User: Which surface of bacterial 7,8-dihydroneopterin aldolase does this 86-residue minibinder cover?

Target: MTKARRLGARPAEAQDEILIQGIRIPCALGVTATERKMRRPVLVDLELGLDLERAGITDRLSDTVDYGAVYQVVEEVANQRDYRLVESLCEEIIEAIFDAFPVDEIQITARKFAPLAGSVEHTGVRLRRYRSV

Starting binder: MPRLTAEEAYYLREYARAARRLRRMIRLYRRARRALRNGGGDDPDYIRAMLRRLRFSIRRIIRELRAIAKQLRKLIRNRRRRRRRR

Folding the sequences together gives this model.
Amino acid sequence: MTKARRLGARPAEAQDEILIQGIRIPCALGVTATERKMRRPVLVDLELGLDLERAGITDRLSDTVDYGAVYQVVEEVANQRDYRLVESLCEEIIEAIFDAFPVDEIQITARKFAPLAGSVEHTGVRLRRYRSV
Amino acid sequence: MPRLTAEEAYYLREYARAARRLRRMIRLYRRARRALRNGGGDDPDYIRAMLRRLRFSIRRIIRELRAIAKQLRKLIRNRRRRRRRR
Repeated sequence: MTKARRLGARPAEAQDEILIQGIRIPCALGVTATERKMRRPVLVDLELGLDLERAGITDRLSDTVDYGAVYQVVEEVANQRDYRLVESLCEEIIEAIFDAFPVDEIQITARKFAPLAGSVEHTGVRLRRYRSV
Repeated sequence: MPRLTAEEAYYLREYARAARRLRRMIRLYRRARRALRNGGGDDPDYIRAMLRRLRFSIRRIIRELRAIAKQLRKLIRNRRRRRRRR
């Protein structure tokens, strides 16, 4: 129990994670109003850090985090307002997940398709945040 | 509108952020209530646990809003006292 509080101390003892990959969410995202009206999908990958030992012992869904519930949170944030920057969308998703779920750490990767003509398939960001005390 | 101090502006932004968080949690709470009313889908006990977590989070955010509002009222009162002495 006390060993679980040493976040970031050793890579070999990385916290357990739930992986939710390939979330595809239409979002009013972009610097211009024209871009935001297009509502192009944003691809979101989440890695949620929490202690999964109890869920592994009890085999109860209530002791873990359901990906369907997480998807609903992401959807709510993406639909709540327009965003200029994918960084802001990601910060709000992180904030909402910390508010709704008992997770200690979140990594989010968010990607936009073809935001520039010609030569770039995706651009995106990766953020890592820890729950504030 | 009167000009705000930097500290007042900071707490106003923090209040707005917490209020947005509260509205999100209330919407998620209502969504989970509807799902439970419609039979609870695959696992009603999971939805009941989700409602408990969301209710706890709603209560926590309300306390944050109250704390921010208290700081704002203190700052505004102190600014008004300084202005009256002039």

Reply: Its two helices cover a largely helical face where acidic target residues, including Glu76, Glu92, Glu95 and Asp99, lie beside nonpolar Val73, Ala100, Phe101 and Pro102. All structures and binding effects here are computed predictions, not measurements.

User: Binder Leu28 rests against target Val73. Would the Leu28 to Glu mutant bind more weakly than the start, or more strongly?

Reply: Far more weakly, by prediction, so the start remains the running best. The mutant cannot be placed reliably, perhaps because a carboxylate suits neither nonpolar Val73 nor the target's nearby acids.

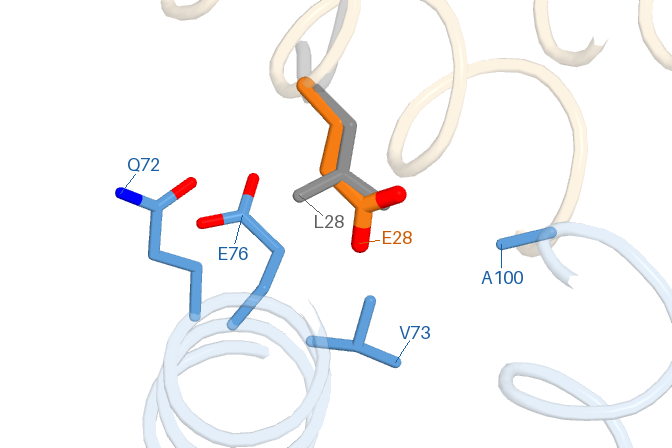
Leu28 to Glu on the earlier pose, with the old side chain gray, the new one orange, and target Gln72, Val73, Glu76 and Ala100 blue. Each close-up shows one of several predicted models, with close polar atoms joined by dashes; the text goes by what most predictions agree on, which may be fewer bonds.

User: Binder Arg17, in the first helix, touches target Glu95. Which direction does binding move with Arg17 to Tyr?

Reply: Sharply downward in the prediction, with no dependable docking. A neutral, rigid ring probably fits this acidic patch poorly compared with a flexible cation.

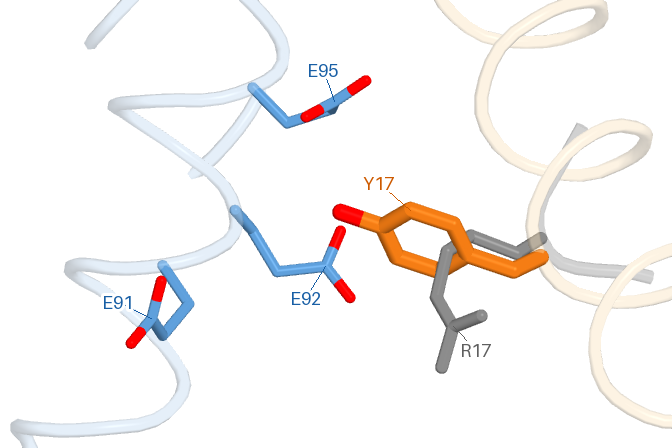
Arg17 to Tyr beside target Glu91, Glu92 and Glu95.

User: Ala49, in the binder's second helix, has no stable target contact. Classify Ala49 to Lys as affinity-enhancing, affinity-reducing or neutral.

Reply: Affinity-enhancing, as modelled, making this the running best. Lys49 hydrogen-bonds to the backbone of target Ser62 and forms a salt bridge with Asp63. That added reach apparently outweighs losses elsewhere: binder Arg24 gives up its bridges to Glu92 and Glu95, and binder Arg27 its contact with Glu76.

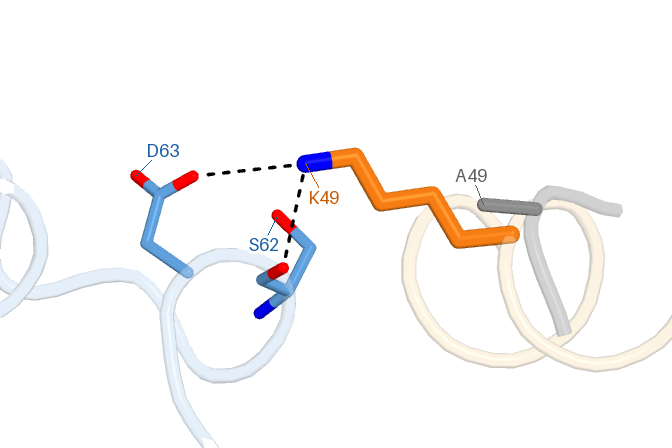
Ala49 to Lys beside target Ser62 and Asp63, with the old binder laid onto the new pose.

User: Binder Ile76 lacks a steady partner on the target. After Ile76 to Arg, does binding go down?

Reply: No, it is predicted to stay level. Arginine finds no partner either, so Ile76 stays.

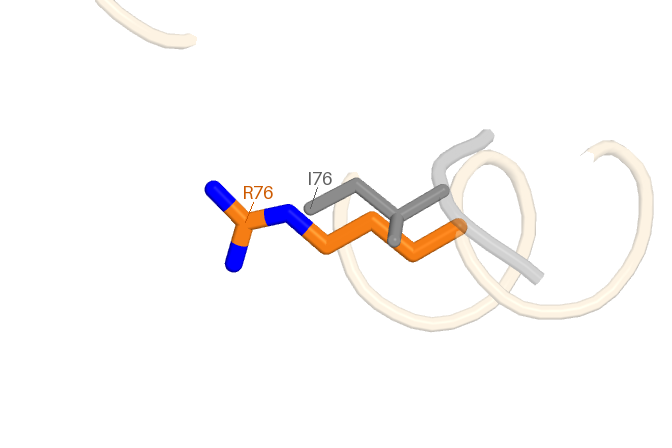
Ile76 to Arg, with no target residue close enough to draw.

User: Binder Arg17 and Arg31 now pair with target Glu95 and Glu76, while binder Arg53 touches Phe101 and Pro102. Claim: a mutant with Arg17 to Met, Arg31 to Ala and Arg53 to His binds about as well as the running best. True or false?

Reply: False; it is expected to bind worse and is dropped. Met17 touches target Glu92, and Ala31 loses contact. His53 hydrogen-bonds to the target backbone at Phe98, Asp99 and Phe101, while binder Arg21 gains a bridge to Glu95 and binder Met50 meets Phe101. The lost charge pairs may outweigh these gains, but no change is isolated.

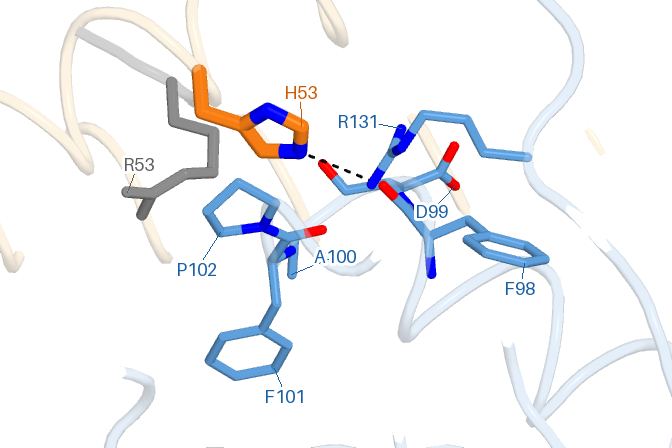
Arg53 to His beside target Phe98 through Pro102 and Arg131.

User: Binder Pro2 has no lasting contact, Arg24 meets target Gln80 and Ala96, and Arg53 lies against target Phe101 and Pro102. Where does a mutant with Pro2 to Ser, Arg24 to Leu and Arg53 to Phe land relative to the running best?

Reply: Above it in predicted binding, so all three changes carry forward. Ser2 stays unengaged, Leu24 touches target Glu76, and Phe53 spreads over target Asp99 through Pro102. Binder Leu28 regains contact with Val73, while Lys49 loses its bridge to Asp63. An aromatic ring plausibly suits the largely nonpolar patch, though the credit belongs to the combination.

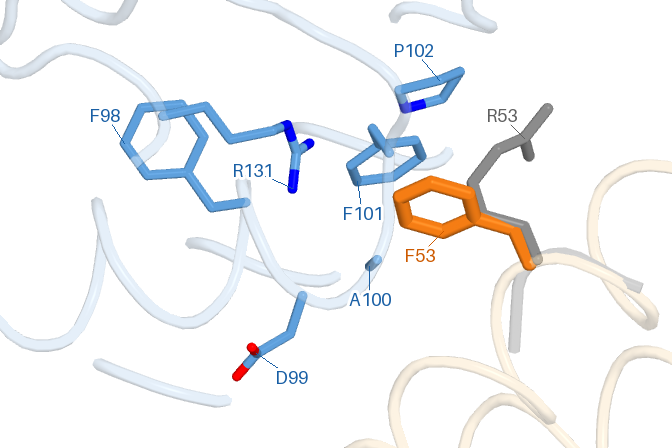
Arg53 to Phe beside target Phe98 through Pro102 and Arg131.

User: Binder Asp45 only grazes target Ser62. Would Asp45 to Glu make binding weaker or stronger?

Reply: Probably neither; the predictions are roughly equal, and Asp45 stays. The longer glutamate settles against Ser62, apparently adding little.

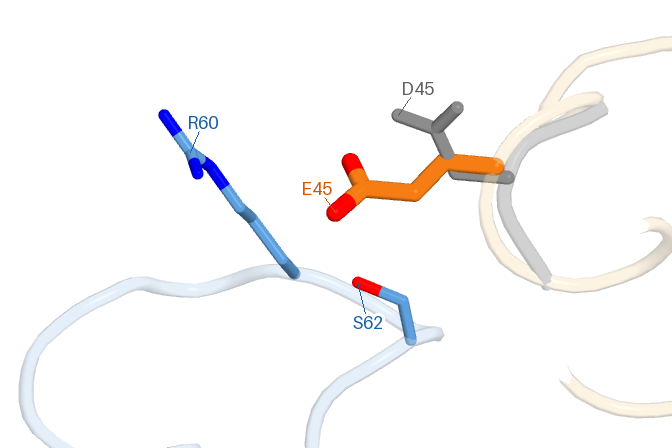
Asp45 to Glu near target Arg60 and Ser62.

User: Binder Arg21 lies along target Glu95 and forms a salt bridge with Asp99. Which way does binding move with Arg21 to Tyr?

Reply: Steeply downward, as computed. No trustworthy arrangement emerges, and a likely cause is that tyrosine cannot replace the charge pairing with Asp99.

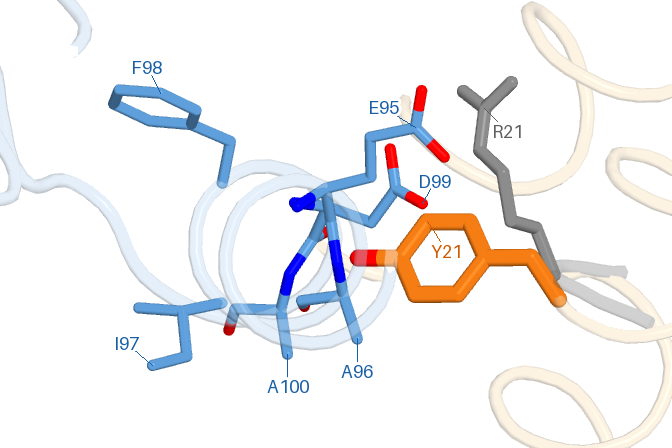
Arg21 to Tyr on the earlier pose, beside target Glu95 through Ala100.

User: Gln71, in the binder's second helix, makes no regular target contact. Is Gln71 to Thr affinity-enhancing, affinity-reducing or neutral?

Reply: Neutral, by prediction. Threonine is equally uninvolved and is not kept.

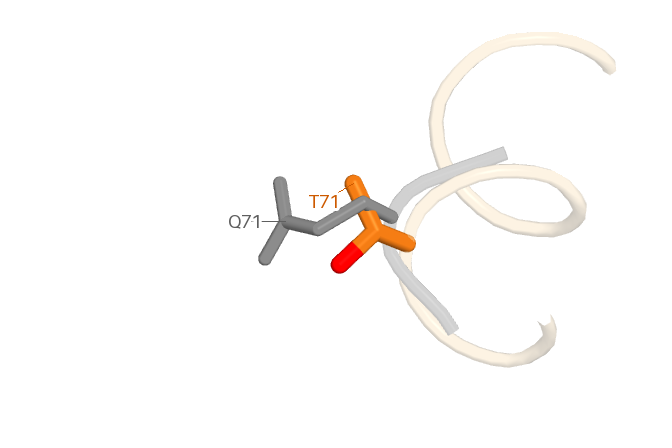
Gln71 to Thr, with no target residue within drawing range.

User: Binder Arg20 pairs with target Glu92 and touches Gln80 and the like-charged Arg81. Binder Arg31 pairs with Glu76, and Phe53 covers target Asp99 through Pro102. After Arg20 to Leu, Arg31 to Thr and Phe53 to Met, does binding go down?

Reply: Yes, predicted binding falls a long way, and the placement becomes uncertain. Losing the salt bridges, the ring or both could be responsible.

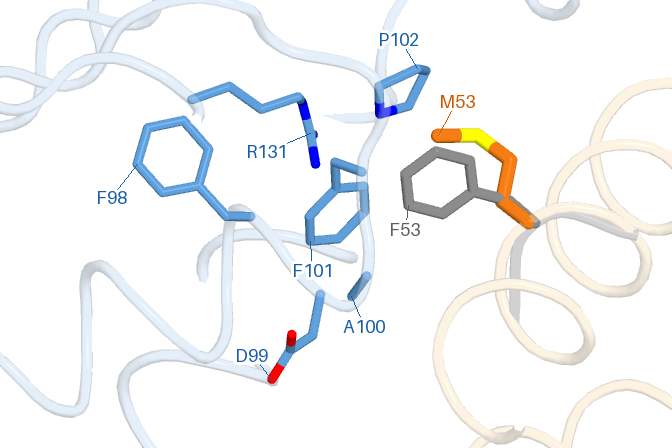
Phe53 to Met on the earlier pose, beside target Phe98 through Pro102 and Arg131.

User: Binder Ser57 hydrogen-bonds to the backbone of target Asp99. Claim: the Ser57 to Leu mutant and the running best bind about equally. True or false?

Reply: False; it is predicted to bind far worse, without a reliable pose. Leucine cannot make that side-chain hydrogen bond and may be too bulky so near the target backbone.

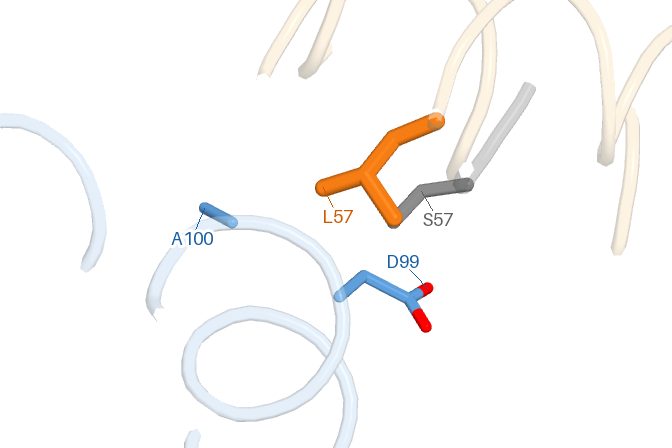
Ser57 to Leu beside target Asp99 and Ala100.

User: Asn38, in the binder's first helix, has no consistent target partner. Where does Asn38 to Ala land?

Reply: On par with the running best, as modelled. Alanine also stays out of the interface, and Asn38 is retained.

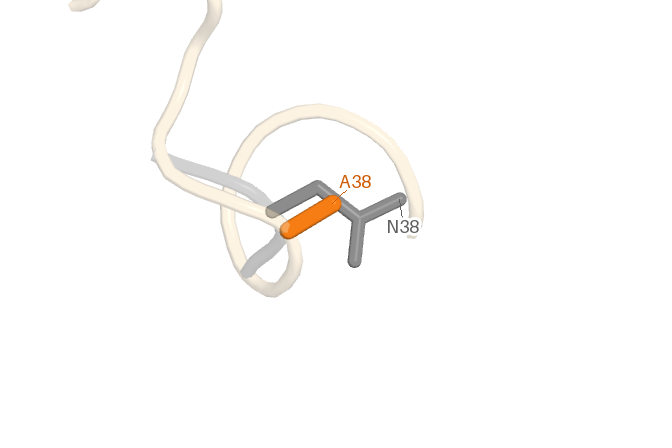
Asn38 to Ala, with no target residue near enough to show.

User: Binder Arg17 pairs with target Glu95, Leu28 touches target Val73, and Phe53 covers the target's Pro102 patch. How would you classify Arg17 to Gln, Leu28 to His and Phe53 to Tyr together?

Reply: Strongly affinity-reducing in the prediction, leaving no credible complex to inspect. Removing a charge while making nonpolar contacts more polar could explain it, but the effects cannot be separated.

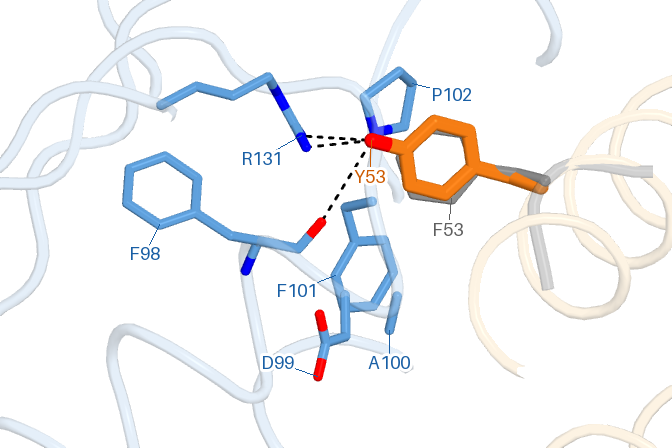
Phe53 to Tyr beside target Phe98 through Pro102 and Arg131.

User: With binder Leu28 against target Val73, does Leu28 to Gln alone lower binding?

Reply: Yes, computed binding goes down, so Leu28 stays. Gln28 still touches Val73 and adds a hydrogen bond to target Glu76, which suggests that the bond does not repay the loss of a nonpolar side chain.

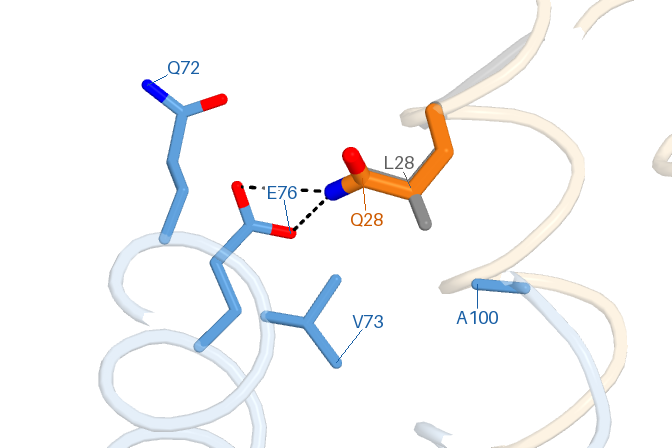
Leu28 to Gln beside target Gln72, Val73, Glu76 and Ala100.

User: Binder Arg20 bridges to target Glu92, Met25 lies on target Asp99 and Ala100, and Leu28 meets target Val73. Claim: Arg20 to Thr, Met25 to Asn and Leu28 to Phe together leave binding about equal. True or false?

Reply: False; expected binding is far worse, with no settled docking. A lost salt bridge, reduced nonpolar contact or crowding by the ring might each contribute.

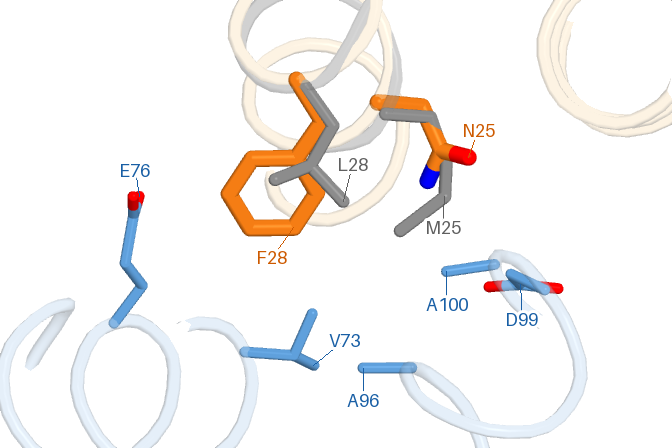
Leu28 to Phe and Met25 to Asn on the earlier pose, beside target Val73, Glu76, Ala96, Asp99 and Ala100.

User: Asp43, in the binder's loop, touches target Leu61. Binder Ser57 bonds to the backbone of target Asp99, a residue that binder Ile61 just brushes. Where does a mutant with Asp43 to Asn, Ser57 to Ile and Ile61 to Arg land?

Reply: Far below the running best in predicted binding, with its position unresolved. This echoes Ser57 to Leu, although the other changes may share the blame.

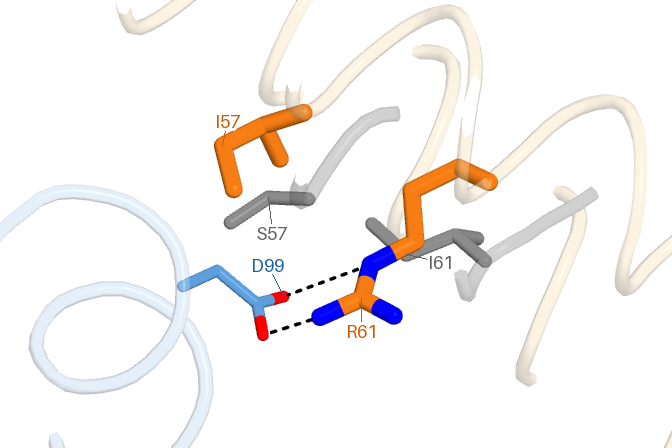
Ser57 to Ile and Ile61 to Arg beside target Asp99.

User: Which design is best overall?

Reply: The one combining Pro2 to Ser, Arg24 to Leu, Ala49 to Lys and Arg53 to Phe. It has a confidently modelled interface and is predicted to bind far better than the start.

Final binder: MSRLTAEEAYYLREYARAARRLRLMIRLYRRARRALRNGGGDDPDYIRKMLRFLRFSIRRIIRELRAIAKQLRKLIRNRRRRRRRR

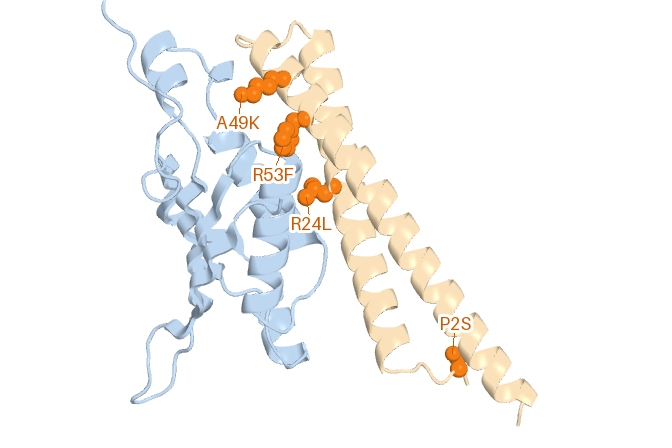
The final complex, with the target pale blue, the binder pale orange and the changed side chains as orange spheres.

User: What does this target want from a binder?

Reply: The predictions favor positive side chains along the first helix: Arg17, Arg20 and Arg21 for target Glu95, Glu92 and Asp99, and Arg27 and Arg31 for target Glu76. Among these, they favor nonpolar Leu28 against target Val73, with Met25 over target Ala100.

On the second helix, they favor a long Lys49 reaching target Ser62 and a small, hydrogen-bonding Ser57 at target Asp99. Phe53 over the target's Pro102 patch is supported as part of a combination that includes Leu24. Binder Tyr46 and Leu54 also make contact but are untested.

They argue against tyrosine at binder positions 17 or 21, polar or acidic residues at 28, and bulky nonpolar ones at 57. Single changes at the fringe or away from the interface make little predicted difference.